# Designing a minibinder against a bacterial FeS cluster biogenesis domain-containing protein

Target sequence: MGSINITDKAINKIQEVLKDQNMKYFRIRVKGGGCSGFQYVFKSENVINETKDHVFNFKDLQILIDKNSMTFINESELDYKDELIGSSFSISNPNAKNSCGCGTSFSV

Starting binder: DDYFDKEFEGFKEMEEEQEKKGRRLKIVFFEDDDEDYYELGILIKDKNGDQWPEFVKVLKKDASKKRLKKVARKAVKKIVKAIEKANQ

Computed backbone of the complex, before any changes:
Amino acid sequence: MGSINITDKAINKIQEVLKDQNMKYFRIRVKGGGCSGFQYVFKSENVINETKDHVFNFKDLQILIDKNSMTFINESELDYKDELIGSSFSISNPNAKNSCGCGTSFSV
Amino acid sequence: DDYFDKEFEGFKEMEEEQEKKGRRLKIVFFEDDDEDYYELGILIKDKNGDQWPEFVKVLKKDASKKRLKKVARKAVKKIVKAIEKANQ
């Protein structure tokens, strides 16, 4: 099983989002597209896929990452940037070459 | 579902070819029910530990063993060229 690091700012924001949407889990996945050929998608969910999801626990927070997405997310850091012109989750992967790790979406 | 569980020789052969050259290749599939395409996620880890990702879409109607092998091999060739250029 791989690893992901999550900053306190990201944890606090995820907890807020889940509470506001009355949802149990926060999902991170990857897909093609975006500025470097792939992007991250963030989504609130109530269901775990027991055979395909990795579950990461941070305090009371559970984060879901499917096994295929974990191939690209391993050893990354999830942060939340709250700036005057906009706020977003971001993922950085120090081992990745030729990639843009930037992308956001909130959905229920 | 059977599609994600199936393994075919085209991918395994490519993985072995890269291993012989000191690189690790991994190919995974992504499918959304709402989309008309599959997406191949391709990752090569080079000798220095650097990761090189690539994503390629293949229309579900066009997906066959031959097409997937061709698409995957083209993407791997593109990544390897980038690795070799970076290591000059």

All structures and binding effects here are computed predictions, not experimental measurements.

## The binder's strands and the surface around target F72

Round 1 makes D1G, F30Y and E39Q in the binder, and predicted binding is much lower. On the first strand, F30 rests against target V30, N68, S69 and F72. Tyrosine gives up S69 but hydrogen-bonds to the backbone of target V30 and N68. On the second strand, Q39 only touches target G32, where E39 bonded to its backbone, and position 1 has no lasting contact either way. New hydrogen bonds do not guarantee a gain, and the starting design remains the running best.

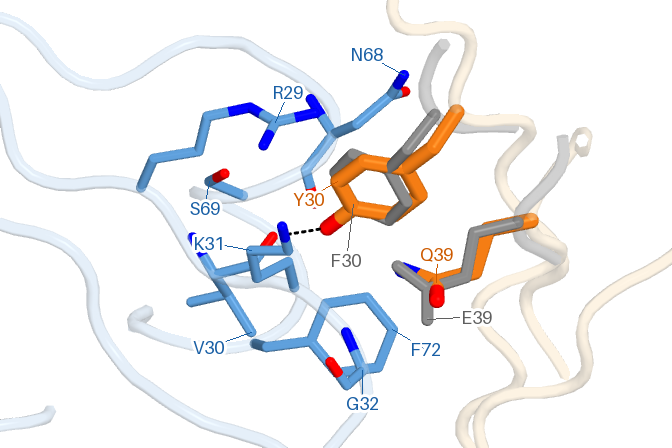
F30Y and E39Q near target V30, G32, N68 and F72, with old side chains gray, new ones orange and target residues blue. The close-ups each come from a single predicted structure, whose polar contacts are dashed; the text follows the consensus of the predictions, so the two can differ.

Round 2 tries P53L and F55T, and predicted affinity is severely compromised. Both original third-strand residues lie against target F38 and F72, and F55 also covers target V30, K31 and G32. The variant cannot be placed reliably, perhaps because threonine is too small and polar to replace the ring.

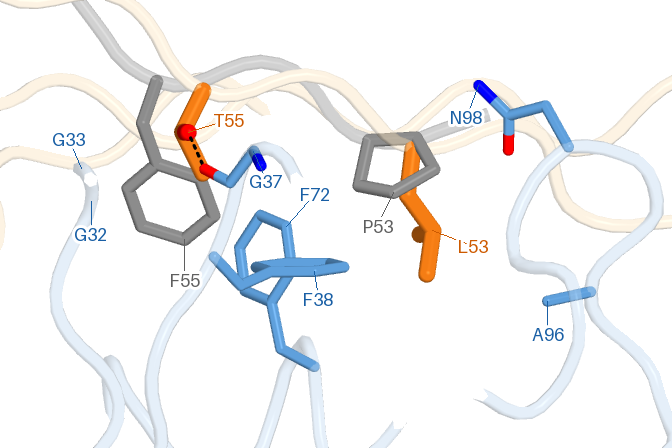
P53L and F55T beside target G32, F38 and F72.

For V28Q and G41L in round 3, the model expects binding to fall sharply. V28 on the first strand meets target N68 and F72, while G41 on the second only grazes that phenylalanine. No dependable complex emerges. A polar glutamine may suit this greasy spot poorly, or leucine may crowd it.

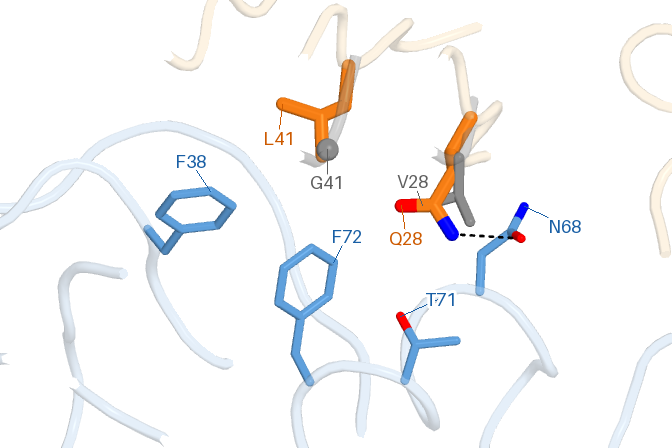
V28Q and G41L near target N68, T71 and F72.

The round 4 variant, with D32N, E39I and I42W, shows far poorer predicted binding. It removes the loop charge that pairs D32 with target R29 and the group that bonds E39 to target G32. It also enlarges I42, which only brushes target F72. With no trustworthy placement, these effects cannot be separated.

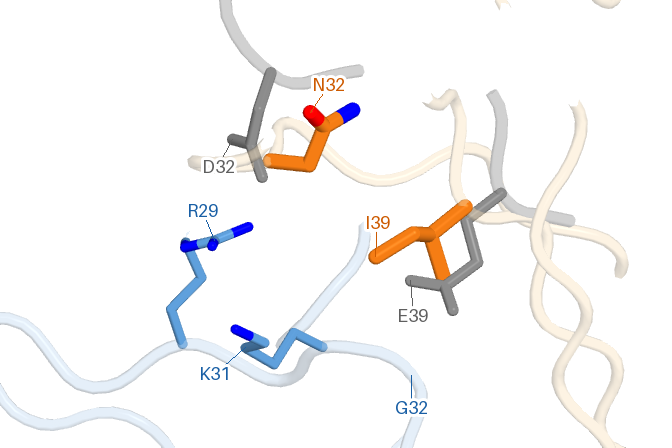
D32N and E39I with target R29, K31 and G32.

In round 5, the model says K21E, R24E and F30W leave binding about the same. Positions 21 and 24 make no stable contact before or after. Tryptophan keeps target N68, S69 and F72, trades target V30 for R29, and hydrogen-bonds to target D66, which a phenylalanine ring cannot do. Binder E35 also gains a salt bridge to target K31. These changes bring no net advantage, so the starting design stays.

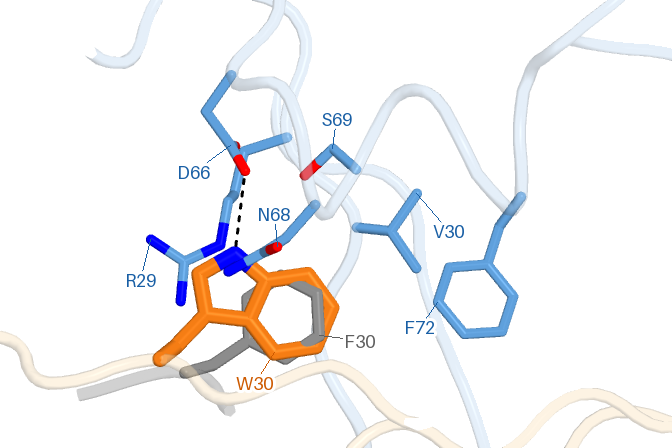
F30W among target R29, D66, N68 and F72.

For F29R, I42L and F55H in round 6, predicted binding is lower. Position 29 keeps its backbone bond to target N68, and position 42 stays marginal. Histidine leaves target F38 and F72 and bonds to the backbone of target G33 and G37. The binder shifts: its F30 loses target N68 and S69 while gaining K31, and its D33 replaces D32 as the partner of target R29. Lost aromatic packing is a plausible cost.

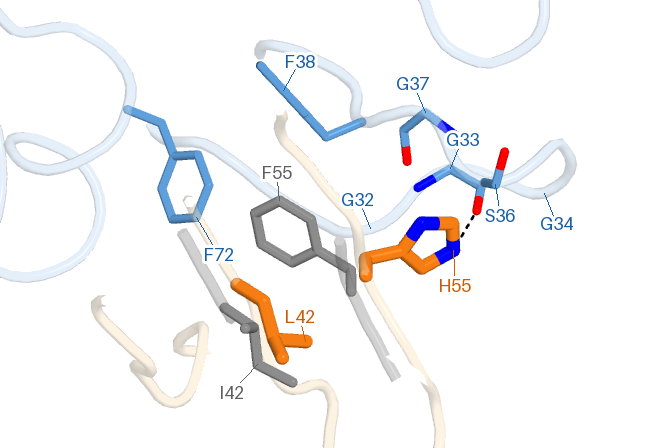
F55H and I42L near target G33, G37, F38 and F72.

Round 7 brings F30L, D32P and E39K, and predicted affinity is essentially unaltered. Leucine still reaches target N68 and F72, proline forfeits the salt bridge, and K39 bonds to the backbone of target K31 instead of G32. Binder E31 now engages target R29, and binder D33 touches target K31 as F55 lets it go. The loop region seems able to compensate, but nothing is carried forward.

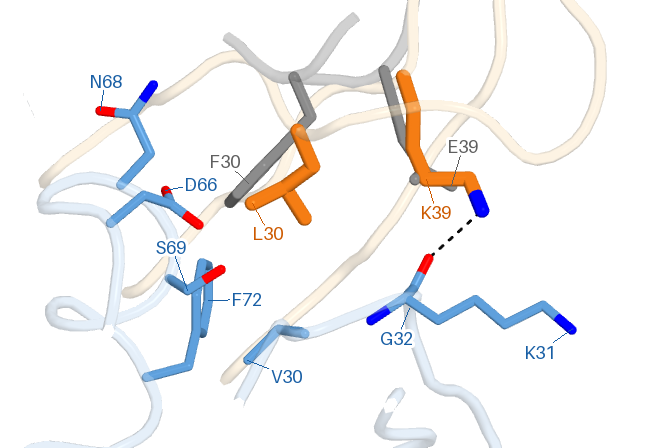
F30L and E39K beside target K31, G32, N68 and F72.

For F30S and I42V in round 8, the model expects binding to drop steeply. It finds no convincing arrangement of the pair. Since I42 hardly meets the target, the likelier cause is serine, which lacks the nonpolar bulk that phenylalanine, tryptophan and leucine all place against target F72.

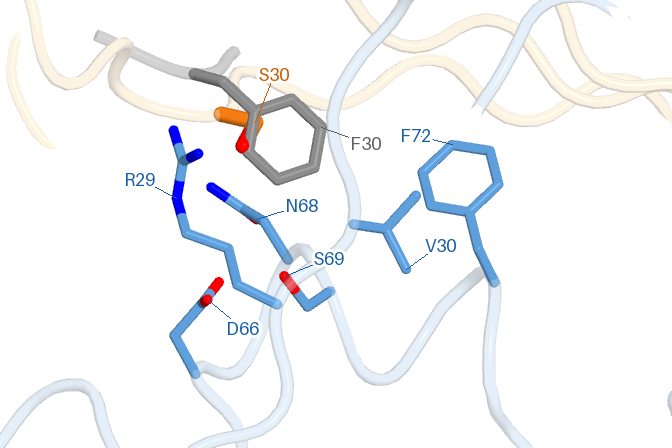
F30S facing target V30, N68, S69 and F72.

## The third strand along target F38 and N95 to K97

The round 9 variant, with D50V and Q51E, shows better predicted binding. Valine loses the salt bridge to target K97 but still lies against that lysine, whose long hydrocarbon stem can suit a nonpolar neighbor. E51 keeps the backbone-to-backbone bonds with target N95 and K97 and adds a hydrogen bond to target N93. Either substitution could be responsible, and both enter the running best.

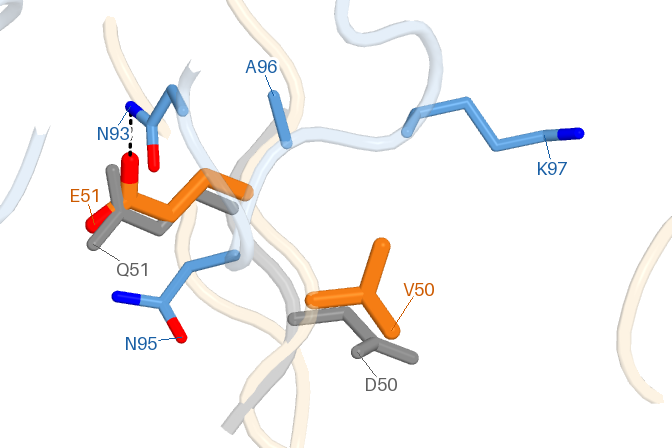
D50V and Q51E alongside target N93, N95 and K97.

In round 10, the model says F29G and F55V weaken the interface. Glycine preserves the backbone bond to target N68, though it may loosen the strand. Valine retains target G32, F38 and F72 but no longer reaches V30 or K31, and binder V28 and L43 both lose target F72. The hydrophobic patch appears less well covered, and the pair is dropped.

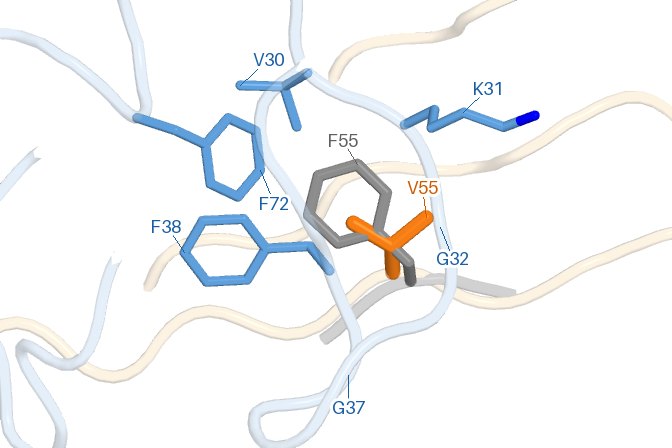
F55V near target V30, K31, F38 and F72.

For F30W and P53F in round 11, predicted binding is higher. Tryptophan again reaches target R29 and bonds to target D66, and binder E35 again pairs with target K31. F53 keeps proline's contacts with target F38 and F72 and extends to A96. Meanwhile E51 loses its bond to target N93, and F55 loses target K31. The similar tryptophan contacts in round 5 came with no gain, which hints that F53 matters, although neither substitution is tested alone. Both join the running best.

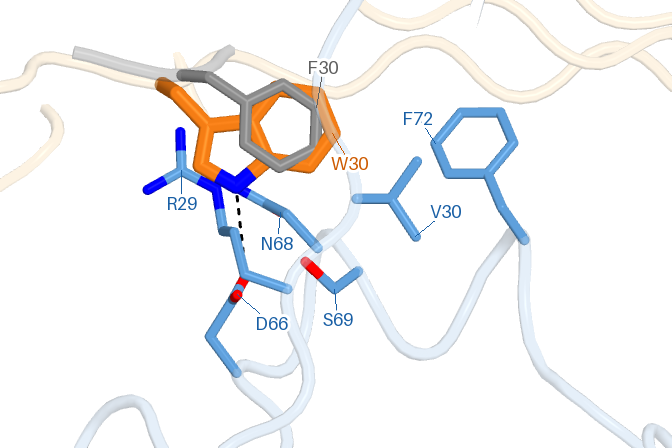
F30W with target R29, D66, S69 and F72.

## Around target T71 and the stretch from K31 to G33

Round 12 combines E35M, G41I and L43Q, and predicted affinity is badly compromised. Methionine cannot keep E35's salt bridge to target K31. Isoleucine adds bulk near target F72, and glutamine puts a polar group where L43 meets target T71 and F72. Any of these could hurt, and the model offers no reliable structure to distinguish them.

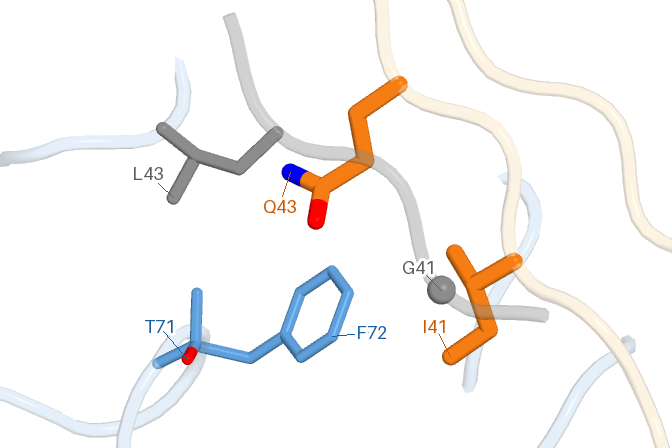
G41I and L43Q beside target T71 and F72.

For K57R and K70R in round 13, the model expects binding to hold about level. K57 on the third strand only skims target G32 and G33, whereas arginine hydrogen-bonds to the G32 backbone. Position 70, in a helix, has no persistent target contact in either form. The added bond brings no clear benefit, and the running best stands.

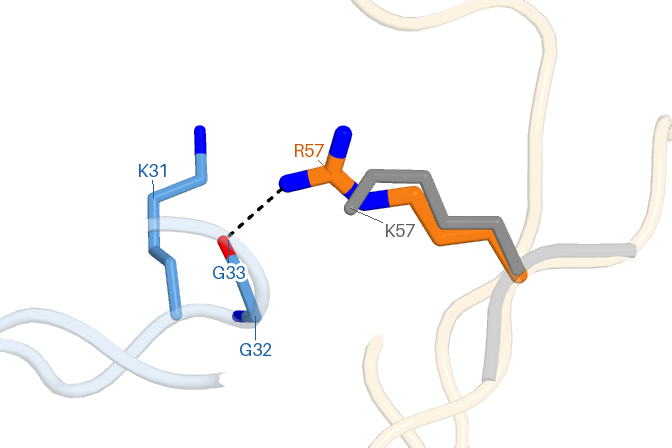
K57R near target K31, G32 and G33.

The round 14 variant, with F29M, V56A and K57R, shows better predicted binding. Arginine bonds to target G32 as in round 13, M29 keeps the backbone bond to target N68, and position 56 has no regular contact before or after. The contacts do not explain the gain. All three substitutions pass into the running best.

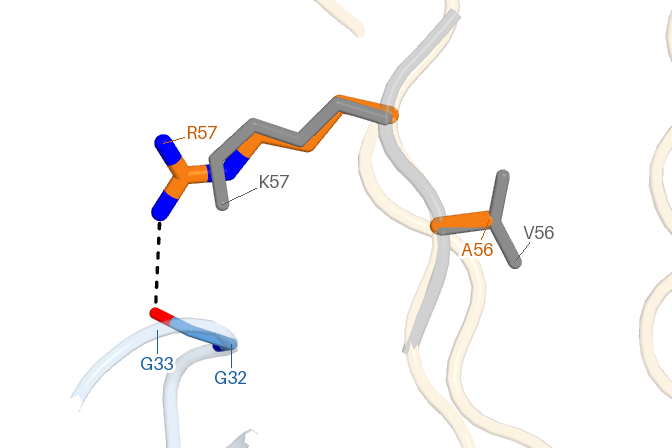
V56A and K57R with target G32 and G33.

In round 15, the model says D5N, E35S and L43H greatly weaken the interface. N5, in the first helix, just brushes target N68, and serine loses the salt bridge to target K31. Histidine still touches target T71 and F72 but is more polar than leucine. Elsewhere, binder W30 loses target R29, R57 loses its bond to target G32, and E51 approaches the like-charged target E75. A new backbone bond from F53 to target N98 apparently cannot offset these changes.

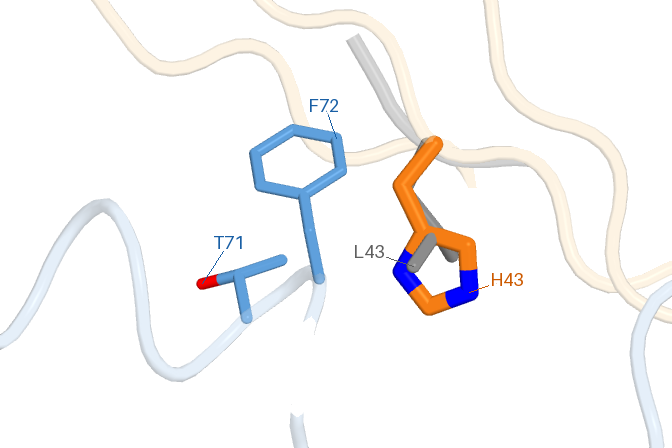
L43H against target T71 and F72.

For D2W and F55I in round 16, predicted binding is much lower. D2 has no settled target contact, whereas F55 spans target V30, G32, F38 and F72. The variant's placement is uncertain, but a branched isoleucine may be a poor stand-in for the broad, flat ring. The running best is unchanged.

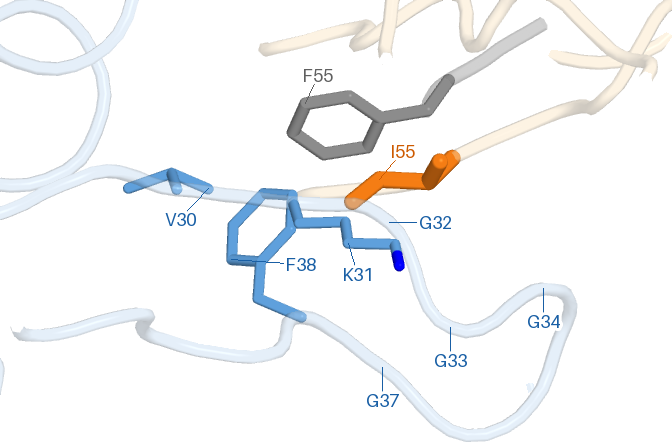
F55I near target V30, G32 and F38.

## The interface as a whole

The best design overall comes from round 14 and carries F29M, F30W, D50V, Q51E, P53F, V56A and K57R. It is predicted to bind far better than the start, with a confidently modelled interface.

Final binder: DDYFDKEFEGFKEMEEEQEKKGRRLKIVMWEDDDEDYYELGILIKDKNGVEWFEFARVLKKDASKKRLKKVARKAVKKIVKAIEKANQ

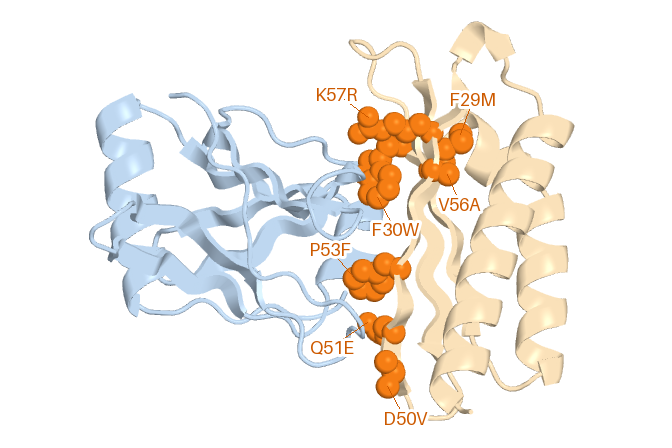
The final complex, with the target pale blue, the binder pale orange and side chains that differ from the start as orange spheres.

The predictions favor a nonpolar sheet face over target F38 and F72, built from binder V28, W30, L43, F53 and F55. Phenylalanine is preferred at 55, since every variant replacing it fares worse, though always alongside other substitutions. Position 53 accommodates an aromatic ring. Position 30 accepts phenylalanine, leucine or tryptophan, the last also bonding to target D66.

Around this core, the favored designs keep backbone hydrogen bonds from binder position 29 to target N68 and from position 51 to target N95 and K97, which survive changes of side chain. Acidic binder residues at 32 and 35 face target R29 and K31, while binder E39 and R57 bond to target G32. Valine can replace the acid at 50.

The predictions argue against polar residues at 28 and 43, bulk at 41, serine or tyrosine at 30, and smaller or more polar residues at 55. Each warning rests on combined substitutions, but together they suggest that extra hydrogen bonds seldom repay a disturbed hydrophobic core.